The target is a bacterial addiction module antidote protein of the HigA family.

Target sequence: MTERRKPVHPGNVIKEDILVPLGLTVTKAAVDLGVSRKSLSELINEKASLSPDMATRIAKATKTSPESWLNMQSKLDLWTSEQKDITVIPFPVYSESVHDIKEG

Starting minibinder sequence: MKEEVRKAVEEAKATESNFEKVEIQEEIIKKIPVKFFPYVISVKLLLYDAWDAEANNVKYLYEGEELDADEQINTAISLLEEIAEQ

The predicted pose of the binder on its target:
Amino acid sequence: MTERRKPVHPGNVIKEDILVPLGLTVTKAAVDLGVSRKSLSELINEKASLSPDMATRIAKATKTSPESWLNMQSKLDLWTSEQKDITVIPFPVYSESVHDIKEG
Amino acid sequence: MKEEVRKAVEEAKATESNFEKVEIQEEIIKKIPVKFFPYVISVKLLLYDAWDAEANNVKYLYEGEELDADEQINTAISLLEEIAEQ
């Protein structure tokens, strides 16, 4: 696994790997999750990111780890950011002292 | 179905390639009935984390533990073993 792929959007996993196989409509799933239909629809159509609150709800409803759902979103967010040309000026540090300590 | 899962587990354990371990698991979970849904989703999630963990040399939390790529892959294999033993 040495190649970097675009990470999957959690909304697609929820739709294709949970809702569709279980035969759940967006309306029924939203009721069961305790969220608005609009919020769930935007997530599964990849119009919105997975929030920690929604990750917790999904994990409880599926008996899965909420950390796995948040990891998936974090990977997508980082991948998306890394596709941009970002230039920064590193914060000033005294490299000789700090680096030697850290590298130990 | 259980025999296919058990064979896939044996194949995944036999290879030393993490790439092959992941491919074997990704293929077999497509054949697992919906009644094992929590196991299948958990395997998918662990493999997503394993992919990134190896590529970036990082660990990810799973059930309160920080797992590297090898640990995530082996945890997913163990979940498949549980399916085969039912």

All structures and outcomes here are computed predictions, and none has been tested by experiment.

## Candidate 1: position 48

With leucine in place of Tyr48 on the binder's third helix, predicted affinity is far higher. The tyrosine lies against the target's Val8, Val13 and Met72. Leucine gives up Val13 but keeps the other two, along with a backbone hydrogen bond to target Lys75. A smaller, purely nonpolar side chain may fit this greasy patch more comfortably. Leu48 is carried forward.

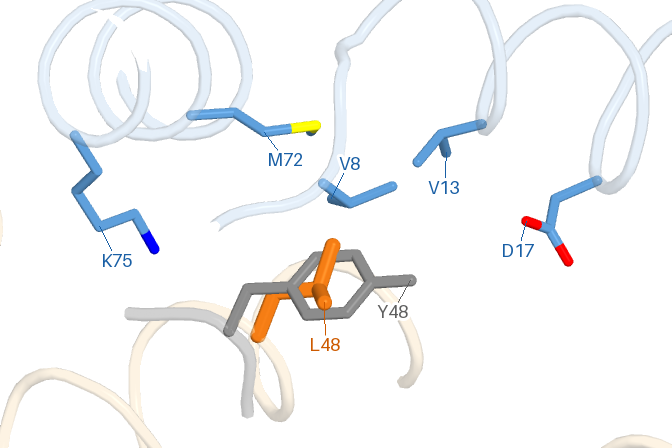
Leucine (orange) in place of Tyr48 (gray), with target Val8, Val13, Met72 and Lys75 in blue. In every panel, a dashed line is a polar contact in that particular model; only those that persist from model to model count as bonds in the text.

## Candidate 2: positions 19, 37 and 51

This candidate puts lysine in place of Phe19, isoleucine in place of Phe37 and tyrosine in place of Trp51, and it ranks worse than the best design so far. Positions 19 and 51 lose their hold on the target's N-terminal loop. Where Phe37 spans target Ile18, Leu22 and Thr62, isoleucine reaches only Leu22. Any of these losses could be responsible.

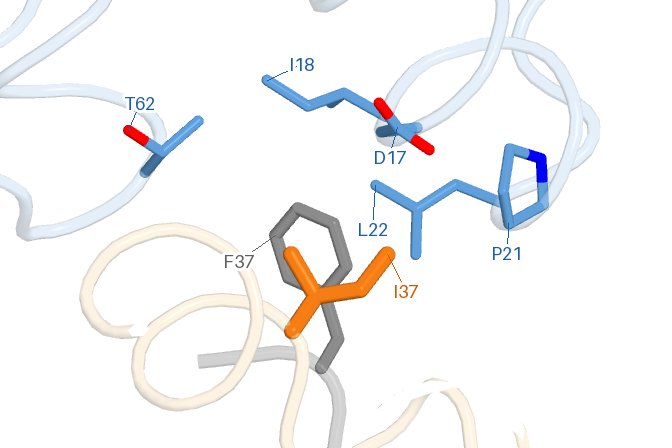
Isoleucine in place of Phe37, near target Ile18, Leu22 and Thr62.

## Candidate 3: positions 44, 51 and 52

Asparagine in place of Lys44, glutamine in place of Trp51 and tryptophan in place of Asp52 make the modelled interaction much weaker. The salt bridge from position 44 to target Asp17 becomes a hydrogen bond, and Gln51 finds no stable partner. Trp52 touches target Arg4, Pro7 and Lys75, but cannot form aspartate's salt bridge to that lysine. The added packing apparently fails to cover the combined losses.

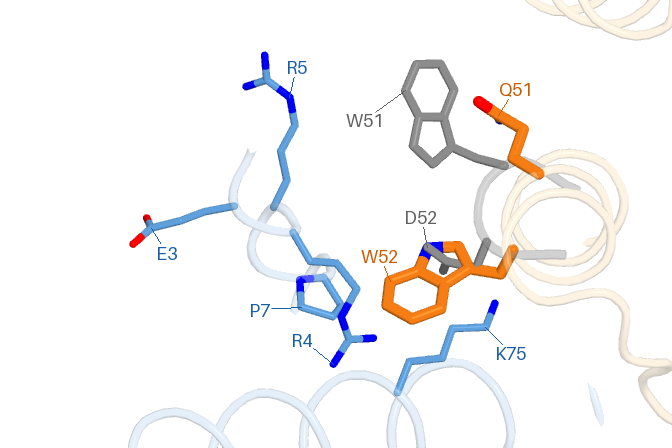
Tryptophan in place of Asp52 and glutamine in place of Trp51, with target Glu3, Arg4, Arg5, Pro7 and Lys75.

## Candidate 4: position 49

Valine in place of Asp49 ranks far worse. From the third helix, the aspartate hydrogen-bonds to target Asn71 and pairs with the charge of target Lys75. Valine can do neither, which plausibly explains the drop, although its own placement is too uncertain to interpret.

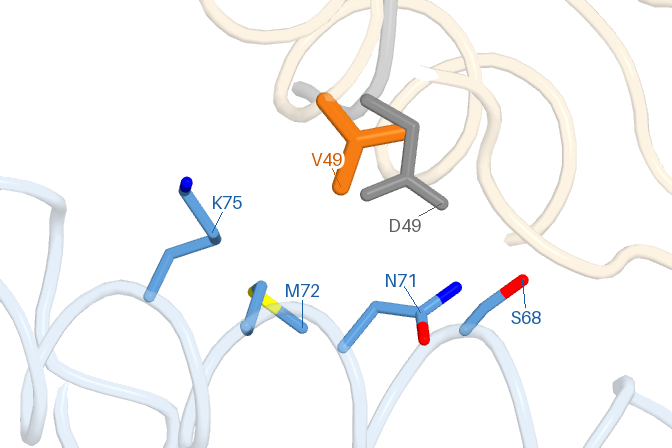
Valine in place of Asp49, near target Asn71 and Lys75.

## Candidate 5: position 51

With glutamate in place of Trp51, predicted affinity is lower. The tryptophan rests against target Arg5 and hydrogen-bonds to the backbone of target Glu3. Glutamate could in principle pair with the arginine, but it makes no lasting contact, which suggests that a ring is more useful here than an opposite charge.

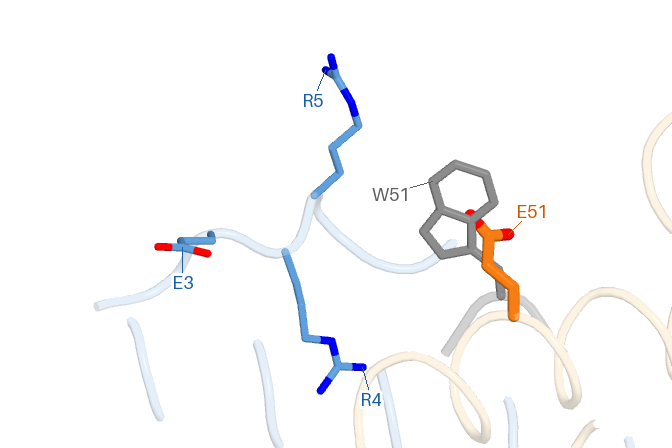
Glutamate in place of Trp51, beside target Glu3, Arg4 and Arg5.

## Candidate 6: position 38

Tyrosine in place of Pro38 makes the modelled interaction much stronger. The proline, early in the third helix, has no consistent contact with the target, whereas tyrosine reaches Thr62 and Lys63 there. This extra packing probably drives the gain, even though binder Asp49 loses touch with target Asn71. Tyr38 joins Leu48 in the best design so far.

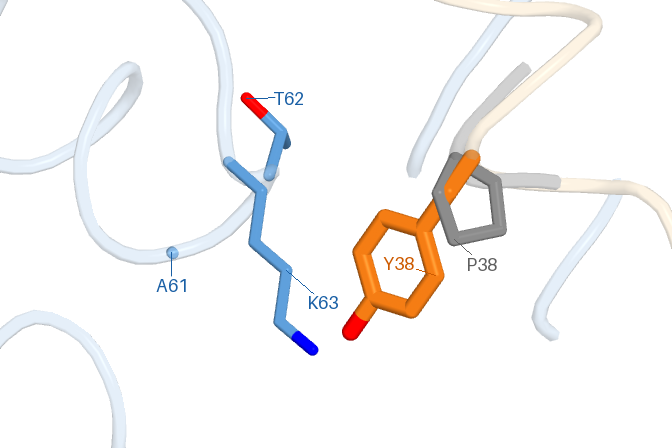
Tyrosine in place of Pro38, with target Ala61, Thr62 and Lys63.

## Candidate 7: position 42

Asparagine in place of Ser42 leaves predicted affinity about the same. The serine, also on the third helix, only grazes target Thr64. Asparagine settles against it and hydrogen-bonds to the backbone of target Lys63. The new bond may simply replace one made with water, and Ser42 stays.

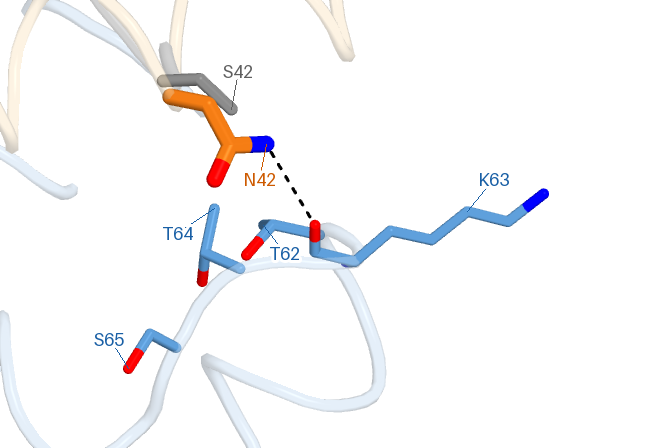
Asparagine in place of Ser42, near target Lys63 and Thr64.

## Candidate 8: positions 56, 62 and 63

With lysine in place of Asn56, arginine in place of Tyr62 and histidine in place of Glu63, the design ranks better. Lys56 and Arg62 only brush the target. In the binder's loop, where Glu63 has no stable contact, histidine lies against target Thr64 and Ser65 and makes backbone hydrogen bonds to target Ser65 and Glu67. His63 looks the likeliest contributor, but the three effects cannot be separated. All three substitutions are carried forward.

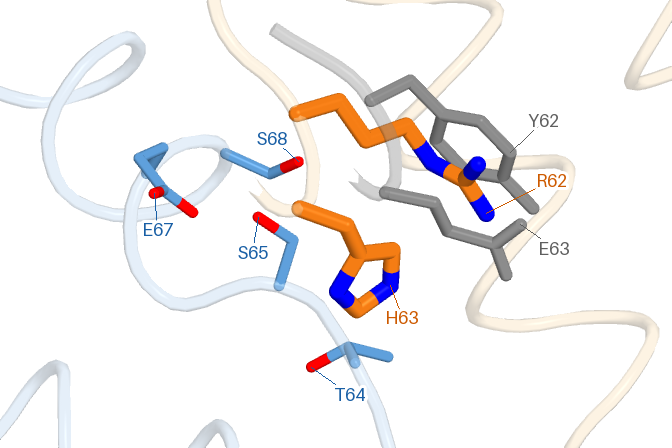
Histidine in place of Glu63 and arginine in place of Tyr62, with target Thr64, Ser65, Glu67 and Ser68.

## Candidate 9: position 23

Phenylalanine in place of Glu23 ranks about level with the best design so far. Neither side chain engages the target from this spot on the second helix, so the ring seems to have nothing to offer. Glu23 remains.

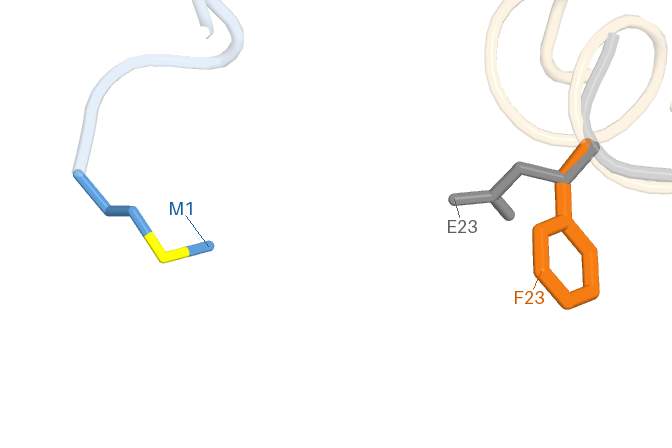
Phenylalanine in place of Glu23, with target Met1.

## Candidate 10: position 63

With tyrosine in place of His63, the modelled interaction is essentially unchanged. Tyrosine preserves the histidine's contacts and adds hydrogen bonds to the backbone of target Lys63 and Ser65. Either ring appears adequate against this target loop, and histidine is retained.

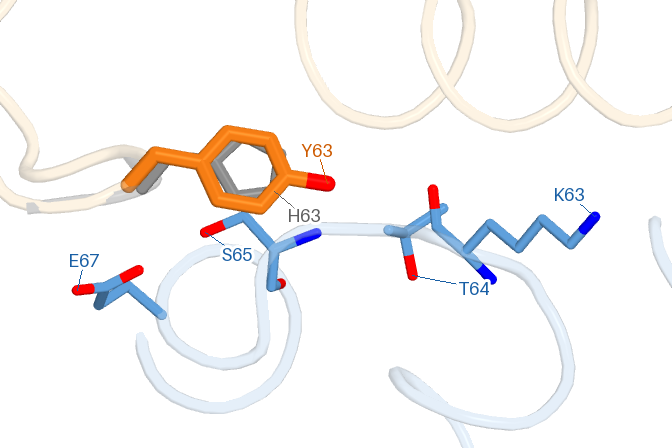
Tyrosine in place of His63, near target Lys63, Thr64, Ser65 and Glu67.

## Candidate 11: position 38

Histidine in place of Tyr38 gives similar predicted affinity. It covers the same target residues, Thr62 and Lys63, and adds a hydrogen bond to the backbone of Thr62. The packing that both rings provide is probably what counts. The design keeps Tyr38.

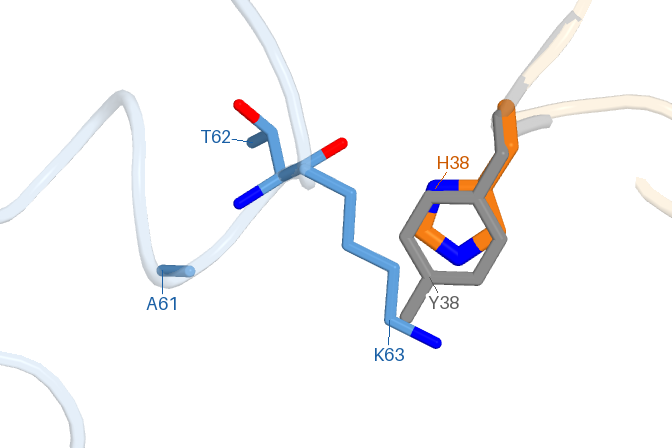
Histidine in place of Tyr38, beside target Ala61, Thr62 and Lys63.

## Candidate 12: position 51

Tyrosine in place of Trp51, this time alone, ranks about the same. It loses the hydrogen bond to target Glu3 but still leans on target Arg5, so that bond seems dispensable. This hints that candidate 2 suffers from its other substitutions, though the surrounding design differs. Trp51 stays.

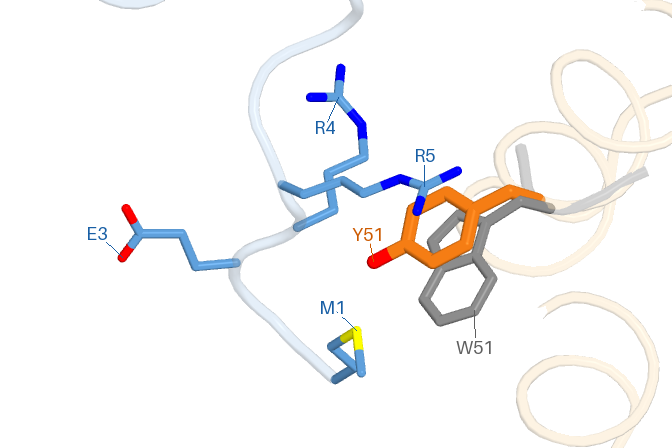
Tyrosine in place of Trp51, with target Glu3 and Arg5.

## Candidate 13: positions 20, 26 and 37

Aspartate in place of Glu20, leucine in place of Glu26 and tyrosine in place of Phe37 together lower predicted affinity. Position 20 has no regular target contact either way. Leu26 gives up the second helix's salt bridge to target Arg5. Tyr37 still meets target Ile18, Leu22 and Thr62, but brings a hydroxyl to a largely nonpolar patch. The lost bridge and the added polarity are both plausible causes.

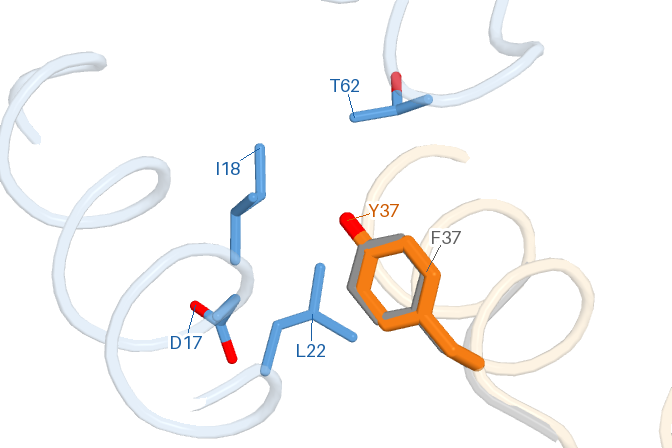
Tyrosine in place of Phe37, near target Ile18, Leu22 and Thr62.

## Candidate 14: position 64

With lysine in place of Gly64, the modelled interaction gets much weaker. The glycine just skims target Glu67, and lysine gains no firm contact. Elsewhere the interface shifts, with binder Ile41 leaving target Ile18 and binder Leu45 leaving target Ser68. Local contacts explain little here, but the loop may need a backbone shape that glycine adopts most easily.

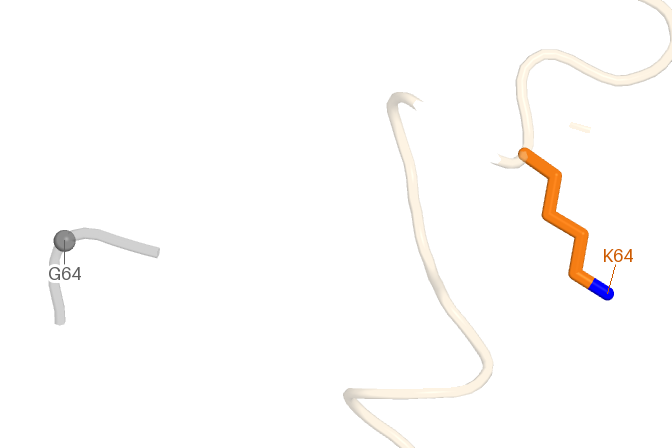
Lysine in place of Gly64, with the old binder laid onto the new pose and no target residue close enough to draw.

## Candidate 15: position 42

Alanine in place of Ser42 makes little difference to predicted affinity. Serine sits at the fringe of target Lys63 and Thr64, and alanine lightly touches only Thr64. As with asparagine, the result suggests a tolerant position. Serine is kept.

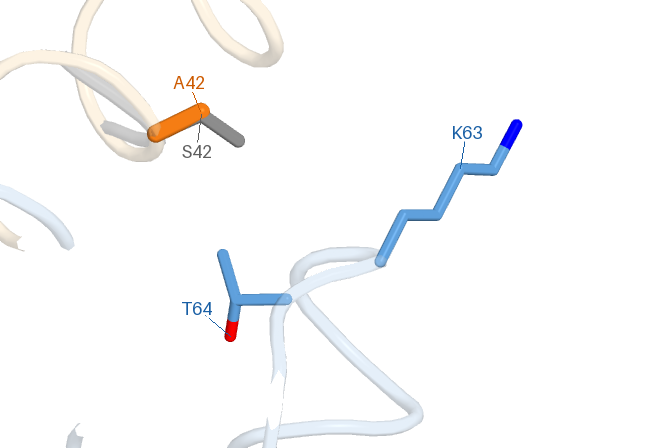
Alanine in place of Ser42, with target Lys63 and Thr64.

## Candidate 16: position 51

Glutamate in place of Trp51, now applied to the updated design, ranks far worse. Its contacts with target Glu3 and Arg5 vanish again. Binder Asp52 also loses its salt bridge to target Lys75, and binder Tyr60 and Leu61 lose contacts too. The ring may therefore help steady a wider part of the interface.

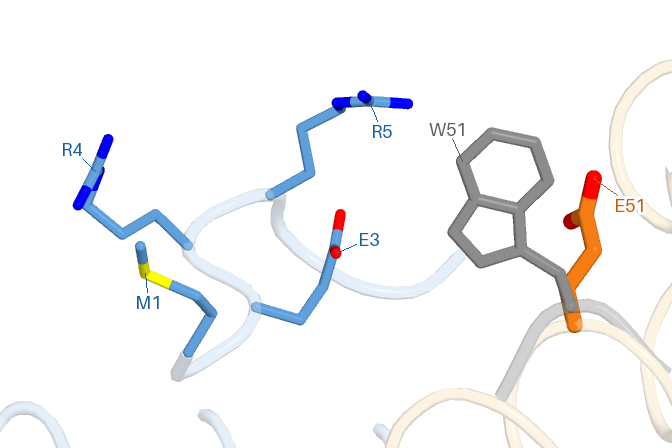
Glutamate in place of Trp51, near target Met1, Glu3, Arg4 and Arg5.

## Candidate 17: position 45

With tyrosine in place of Leu45, predicted affinity is far lower. Leucine sits in the middle of the third helix's binding face, against target Thr64, Ser68 and Trp69. Tyrosine may be too bulky for that space, but the candidate yields no reliable arrangement in which to check.

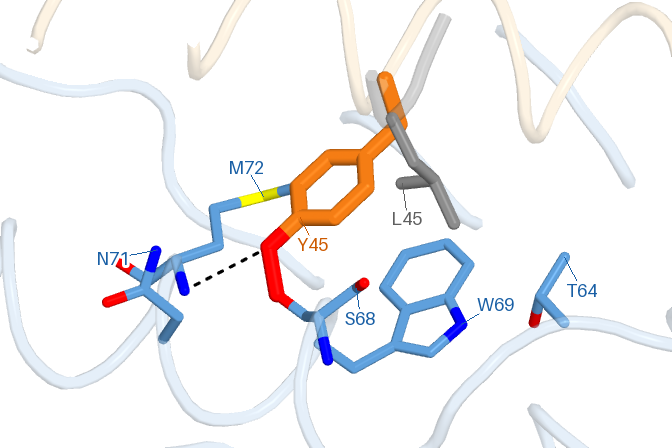
Tyrosine in place of Leu45, with target Thr64, Ser68 and Trp69.

## What the predictions favor

The best design overall is candidate 8, which ranks far better than the start and differs from it by Tyr38, Leu48, Lys56, Arg62 and His63.

Final sequence: MKEEVRKAVEEAKATESNFEKVEIQEEIIKKIPVKFFYYVISVKLLLLDAWDAEAKNVKYLRHGEELDADEQINTAISLLEEIAEQ

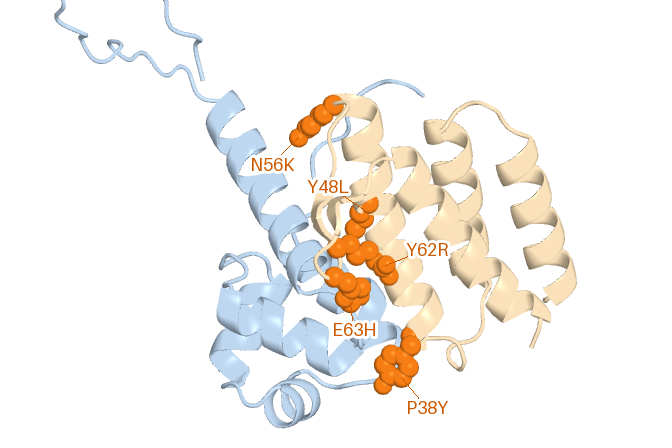
The final complex, with the target in pale blue, the binder in pale orange and side chains that differ from the start as orange spheres.

The predictions favor a binder whose third helix presents a closely fitted nonpolar face. Phe37 and Ile41 cover target Ile18, Leu45 meets target Trp69, and Leu48 lies on target Val8 and Met72. Leucine is much preferred to tyrosine at both 45 and 48. Around this core, rings do well: tyrosine or histidine at 38, tryptophan or tyrosine at 51, and probably histidine or tyrosine at loop position 63.

Charge pairs complete the modelled interface, linking binder Asp49 and Asp52 to target Lys75, binder Lys44 to target Asp17, and binder Glu26 to target Arg5. The case for Asp49 is the clearest, since it is the only one of these substituted alone.

Binder positions 23 and 42 tolerate the substitutions tried, and extra hydrogen bonds at 38, 42 and 63 bring no evident gain. The predictions argue against valine at 49, glutamate at 51, a bulky ring at 45 and lysine in place of the loop's Gly64.